Fitting a nanobody to the side of thioredoxin

How does a binder cover a greasy patch of protein while accommodating the charges around it? That is the problem at this site on bacterial thioredoxin, where helices and strands present hydrocarbon side chains among lysines and acidic residues. Our binder is a nanobody, numbered sequentially along its chain, as is the target. All structures and binding outcomes here come from computer prediction, not from measurement.

Here is the target: MKMVKYVESIDEFKEYVGSGKVVMDFYAEWCGPCKMLTPVLEEVSKKLEGQVRIVKCDIDKFPEIASAFKVMSVPTLIYFQDGKAITAMSGYMPEPQLLNWISEAQKKAA

And here is the starting nanobody: DVQLQASGGGSVQAGGSLRLSCVASQNIILMLELGWYRQVPGSQRERVALIKVKSTEYAGSVEGRFTISRDNAKNSIYLQMNNLKPEDSAVYYCRASAADDYWGQGTQVTVSS

This is the structural model for those sequences.
Amino acid sequence: MKMVKYVESIDEFKEYVGSGKVVMDFYAEWCGPCKMLTPVLEEVSKKLEGQVRIVKCDIDKFPEIASAFKVMSVPTLIYFQDGKAITAMSGYMPEPQLLNWISEAQKKAA
Amino acid sequence: DVQLQASGGGSVQAGGSLRLSCVASQNIILMLELGWYRQVPGSQRERVALIKVKSTEYAGSVEGRFTISRDNAKNSIYLQMNNLKPEDSAVYYCRASAADDYWGQGTQVTVSS
């Protein structure tokens, strides 16, 4: 069972963020804090299965996506709802704080 | 930072056609929403047509007469306006949306009866 999905193309990125509720994690392979965040994202993905989808995007593979969404540092999480970028945060965050951030992001989108 | 340049407005008799163009300074393929809006002085800016990731939407008053399209290679958004009516007279603004909203400067459309 795959919990967290990875962007493999520009079209796939748009499919992921184009509808529903999505957290996009912009990361890089060289990024230590991104590696620390991965297991947190896996746990949150399990808890939010069927509610919010968590997807990862490698900024070195897709610099044009990172640029289009003004990603200036890694990790950066952007919450999308129904095809719109709602809010962003940068840096590592433990699971309770990440769940709270997602809850607050959903309120902003309402 | 994305800059949008709108053009193609002008004066035309009722029943005529115009094609609006909007050229972006950067790649539009990653925009999640592209659209045209219009505004008559003293009124709120209203939606005319949108290209979304999975759909295209039109205001009821223009459906069947207007067609929005895009050309990613030219970083351009178009609005083909057919069977124009005096009530279509307005300043037309293009919009592109990703992290932020970007707006064109507007192009005036005037339809005379």

At the outset, the binder's CDR1 loop lays L30 against target I10, E64, I65 and A68, and L32 against target V17, F69 and F80. CDR2 meets the helix carrying target K14 and E15, while CDR3 covers target F69 and pairs its D100 with target K70. Each round mutates the nanobody and compares the result with the best design so far, which we call the reference.

We begin with I29->N in CDR1, and it ranks higher. The isoleucine offers only a backbone hydrogen bond to target K14. Asparagine keeps that and also hydrogen-bonds through its side chain. A small neutral amide plausibly suits the lysine better than hydrocarbon does. This design becomes the reference.

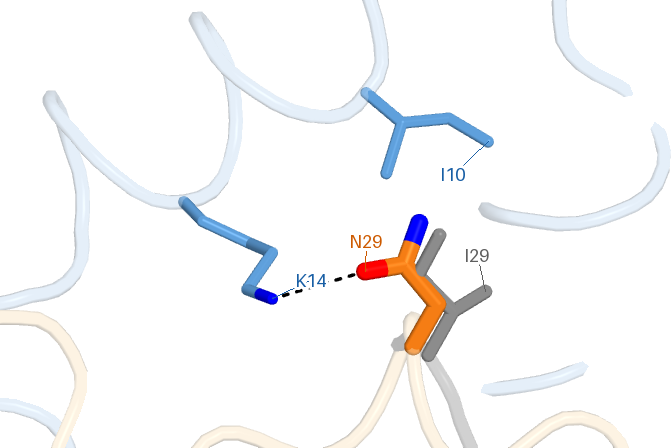
I29->N beside target I10 and K14, with the old side chain gray, the new one orange and target residues blue. Only one of the repeated predictions is pictured each time, with dashes for its possible hydrogen bonds; the text counts only contacts that most of the models share.

Next comes A99->M + Y102->E in CDR3, and the predicted effect is positive. Alanine touches target F69 and K70, whereas the longer methionine extends from F69 to target I78 and A85, hydrophobic strand residues. Position 102 only grazes target K70 either way. Methionine's reach is the likelier explanation, although the mutations are not separated. Both carry forward.

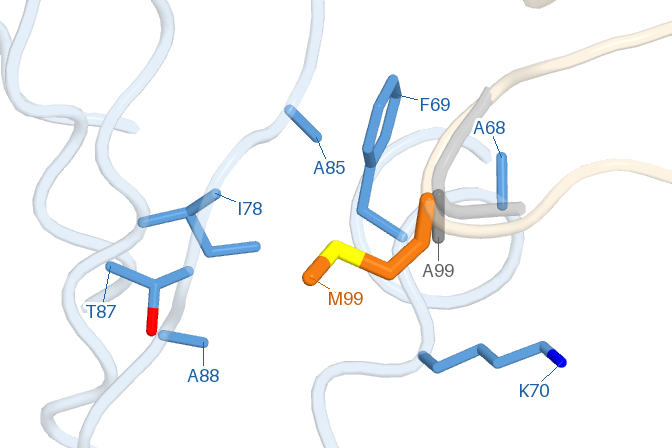
A99->M with target F69, K70, I78 and A85.

L30->P + M99->A ranks about level with the reference. Proline in CDR1 trades target E64 for I65, and nearby binder residues find partners: Q26 hydrogen-bonds to target S67, N27 meets target E64, and N29 meets target I10. Alanine gives up target I78 and A85 but makes a backbone hydrogen bond with target A68. Gains and losses may cancel, and the reference stays.

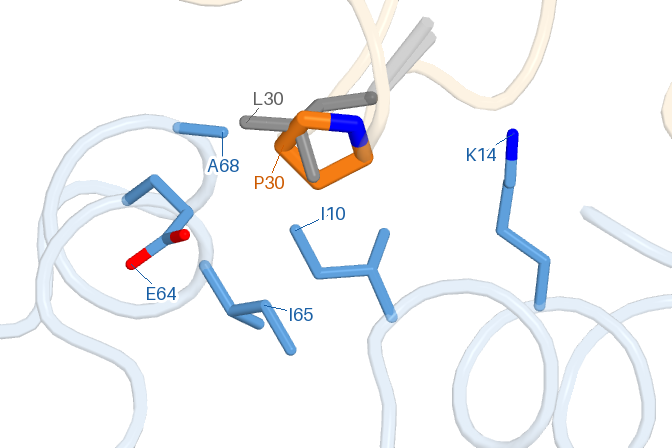
L30->P with target I10, E64, I65 and A68.

With K54->P in CDR2, the nanobody is less likely to bind, by the model. The lysine forms a salt bridge with target E15 and a hydrogen bond to target S19. Proline can do neither and has no lasting contact. Binder V53 also leaves target G18, so the stiffer backbone may disturb the loop.

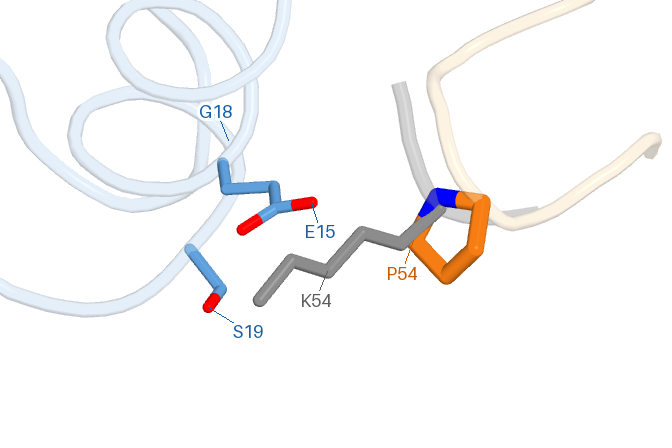
K54->P near target E15, G18 and S19.

L30->F + L32->I + D100->S is computed to be strongly unfavorable. Phenylalanine exchanges target A68 for I65, and isoleucine keeps the same neighbors as leucine. Serine loses the aspartate's salt bridge to target K70. That is the most visible cost, but the altered shapes in CDR1 could matter too.

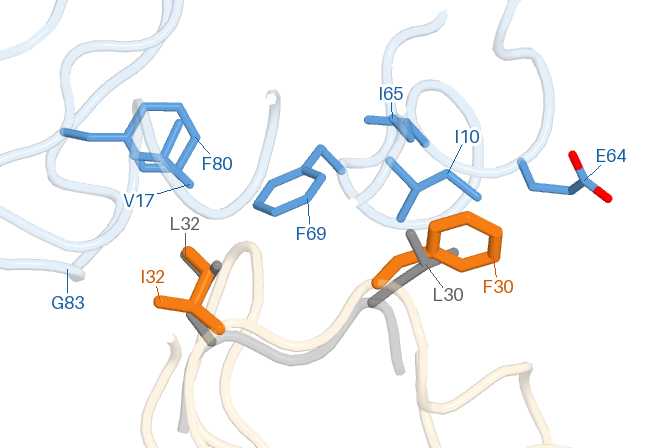
L30->F and L32->I with target I10, V17, I65, F69 and F80.

L30->P + V53->L + E102->Y gives a better predicted binder. Proline rests on target I65 and A68, and binder Q26, N27 and N29 gain the same partners as in the earlier proline round, suggesting that the ring reshapes CDR1. In CDR2, leucine keeps valine's contacts with target K14 and G18 and reaches target V17, which binder L32 releases. The restored tyrosine hardly meets the target. We cannot divide the credit, and all three mutations enter the reference.

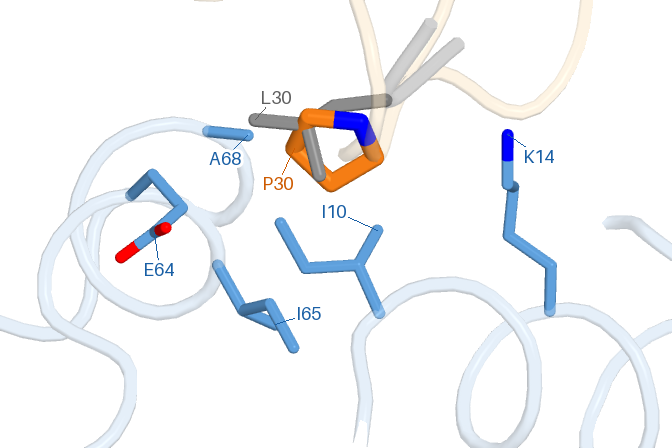
L30->P among target I10, K14, E64, I65 and A68.

Now take N29->A + A98->F, which ranks far lower. The model cannot place this variant reliably, so we reason from the reference. Alanine removes the amide that bonds to target K14, while phenylalanine puts a large ring where the small A98 of CDR3 lies against target A68 and F69. Either could be responsible.

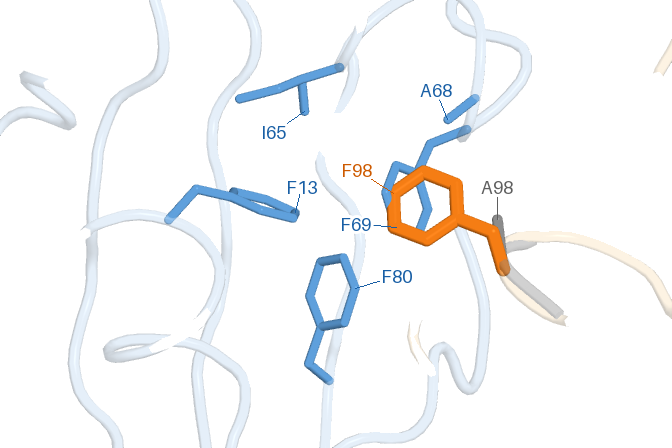
A98->F, overlaid on the reference pose, with target F13, I65, A68, F69 and F80.

For N29->F alone, the predicted effect is strongly negative. The ring touches target I10, D11 and K14, and the backbone hydrogen bond survives, but the side-chain bond to K14 disappears. CDR2 also loses contact with target G18. Hydrophobic bulk seems a poor substitute for the amide.

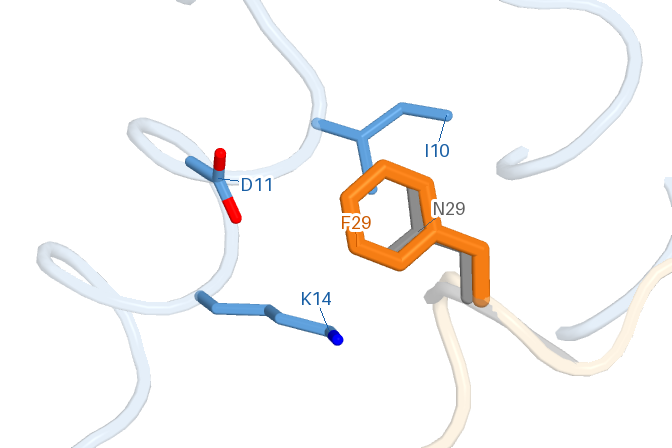
N29->F with target I10, D11 and K14.

L53->V + A98->V + M99->A makes a much poorer predicted binder, with no trustworthy pose. The shorter residues would presumably withdraw from target V17 and from the strand patch around target I78, while valine at 98 may crowd target F69. Both V53 and A99 occur in earlier references, which casts suspicion on V98 without isolating it.

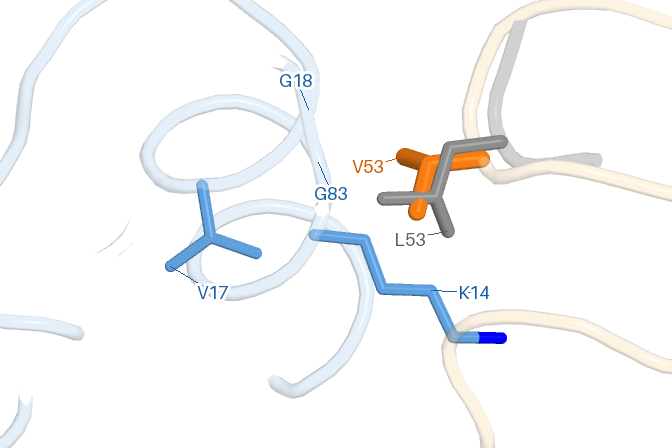
L53->V near target K14, V17 and G18.

After N27->K + N29->T + Y102->R, binding is far less likely, by the model, and the pose is uncertain. In the reference, N27 touches target E64 and N29 bonds to target K14. Threonine may be too short to preserve that bond, and arginine would bring positive charge near target K70. Any attraction between the new lysine and target E64 apparently does not compensate.

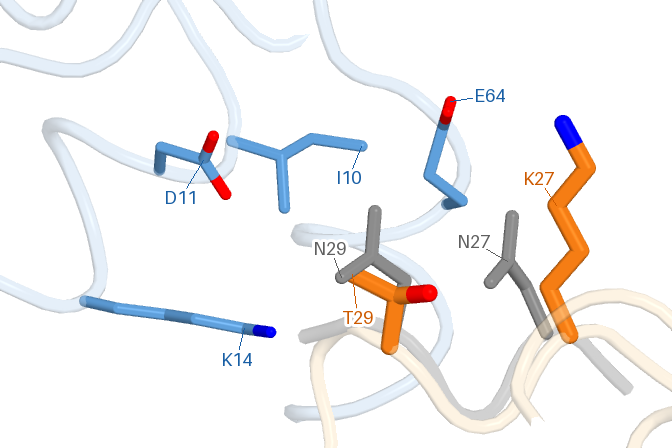
N27->K and N29->T with target I10, D11, K14 and E64.

N27->H + N29->D also ranks far lower, again without a dependable structure. Aspartate has nearly asparagine's shape and might attract target K14, but target D11 is close and could repel it. Histidine meanwhile adds a ring next to target E64. We cannot tell which matters more.

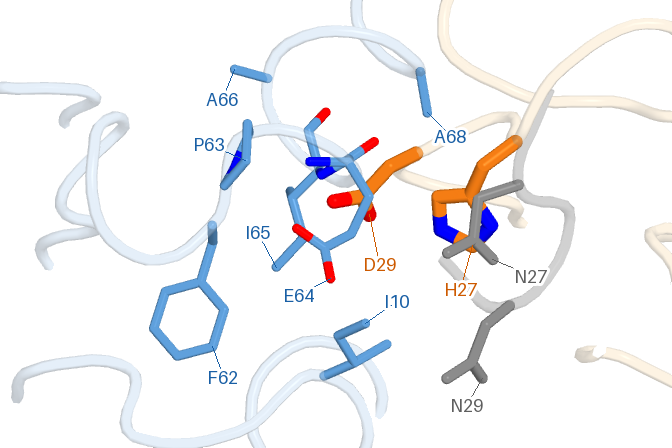
N27->H and N29->D, overlaid on the reference pose, with target I10, E64 and I65.

The single mutation L53->F is computed to be highly unfavorable. Leucine lies along target K14, V17 and G18. Phenylalanine keeps V17 and touches target G83, but leaves K14 and G18. The rigid ring seems unable to follow the helix surface as a smaller branched chain does.

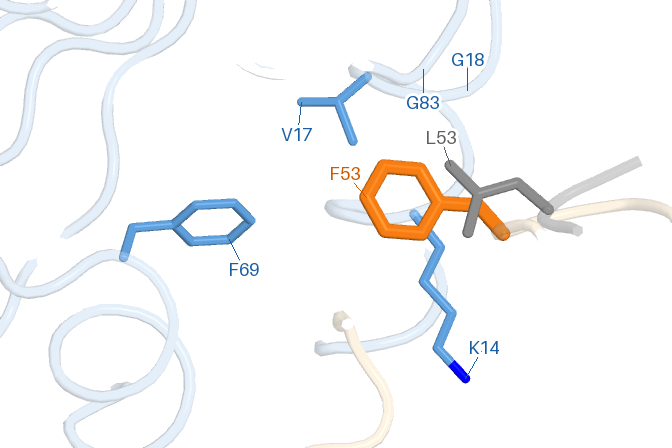
L53->F with target K14, V17, G18 and G83.

With A98->L, the ranking falls a long way, and no convincing pose emerges. Alanine's methyl group already reaches target A68 and F69, so a larger side chain probably has no room. That reading also fits the earlier variants carrying phenylalanine or valine here.

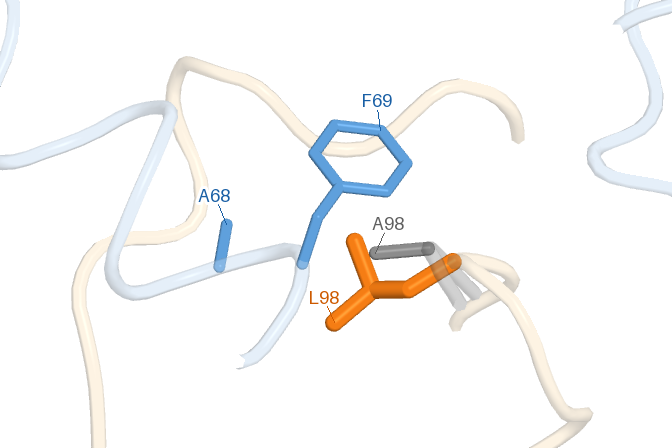
A98->L beside target A68 and F69.

L32->D + L53->E yields a far poorer predicted binder whose placement is unresolved. The leucines cover target F69 and F80, and target V17, respectively. Carboxylates there would have to shed water against hydrocarbon, a cost that the nearby target lysines probably cannot repay.

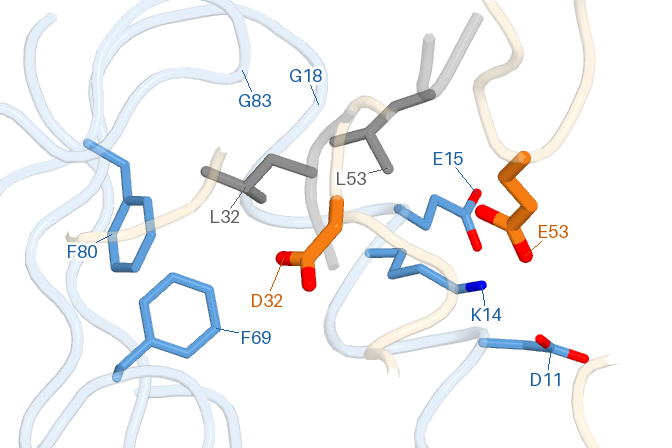
L32->D and L53->E, overlaid on the reference pose, with target K14, E15, F69 and F80.

For N29->E + S97->G, the predicted effect is negative. Glutamate retains the contact with target I10 and the backbone bond to target K14, but loses the side-chain bond and sits near the like charge of target D11. Position 97 in CDR3 has no stable target contact before or after, though glycine could loosen the loop.

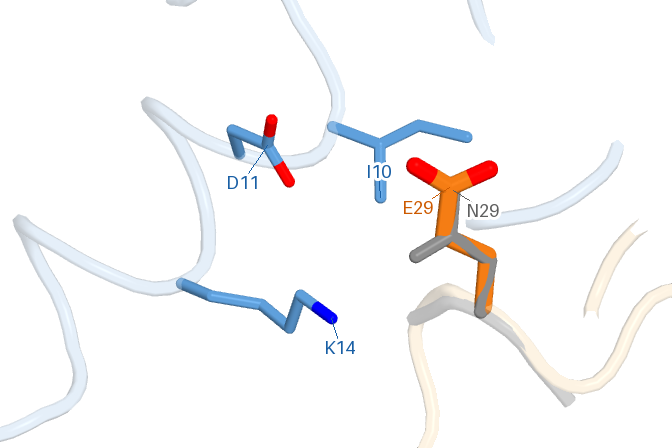
N29->E with target I10, D11 and K14.

L32->M leaves the nanobody much less likely to bind, by the model, which finds no reliable pose. Leucine sits against target F69, F80 and K84. Methionine is also hydrophobic, so perhaps leucine's particular shape matters, but the contacts do not explain so large a drop.

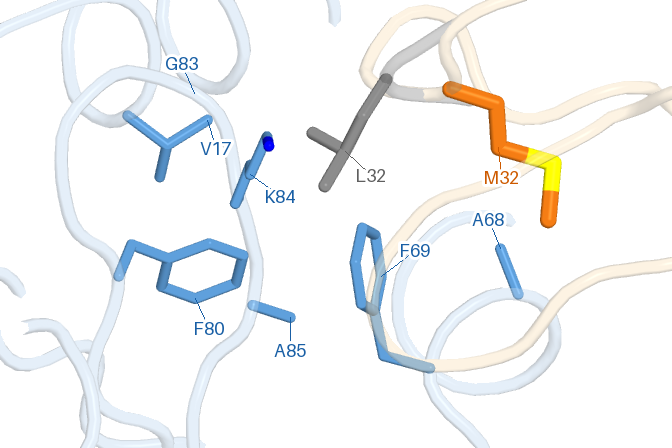
L32->M, overlaid on the reference pose, with target V17, F69, F80 and K84.

L53->S + D100->E is computed to be very unfavorable, and its pose is in doubt. Serine would remove the hydrocarbon covering target V17. Glutamate keeps the charge that pairs with target K70, but its extra length may alter the geometry. Their separate effects are unknown.

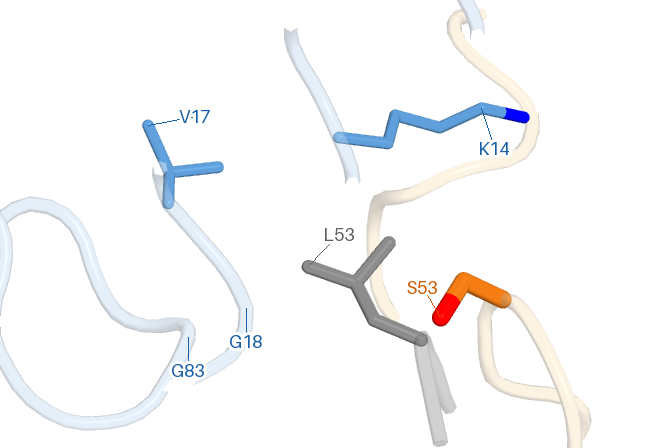
L53->S, overlaid on the reference pose, with target K14, V17 and G18.

The best design overall is therefore the reference from round six, carrying I29->N + L30->P + V53->L + A99->M. It ranks far higher than the start, and its interface is predicted with confidence.

Its sequence is: DVQLQASGGGSVQAGGSLRLSCVASQNINPMLELGWYRQVPGSQRERVALIKLKSTEYAGSVEGRFTISRDNAKNSIYLQMNNLKPEDSAVYYCRASAMDDYWGQGTQVTVSS

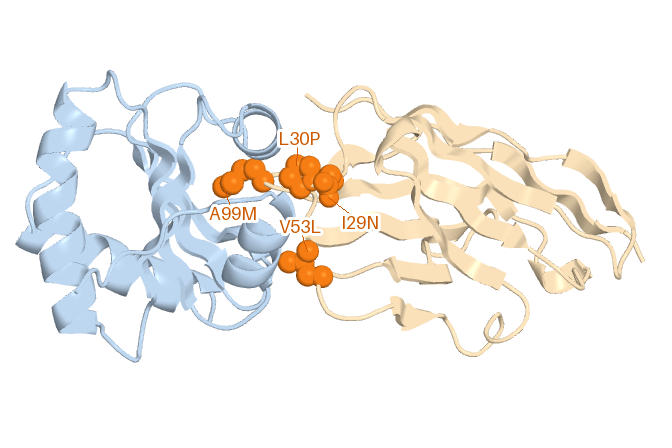
The final complex, with the target pale blue, the binder pale orange and side chains that differ from the start as orange spheres.

So what does this target want? The predictions favor a closely fitted hydrophobic center: binder L32 against target F69 and F80, a small A98 against target A68 and F69, and a long M99 reaching target I78, A85 and T87. Beside these, the best design has L53 along target K14, V17 and G18, and P30 on target I65 and A68. The evidence for M99, L53 and P30 comes from combined mutations.

At the rim, the predictions favor a neutral amide at binder position 29 for target K14, and they are consistent with keeping D100 opposite target K70. Lysine is preferred to proline at binder position 54, although in the final complex it only touches target G18. They argue against enlarging position 98, putting an aromatic ring at 29 or 53, placing an acid near target D11, or burying charge in the center. Even exchanging leucine for methionine at 32 is predicted to be costly, so a side chain here seems to need the appropriate shape as well as the appropriate chemistry.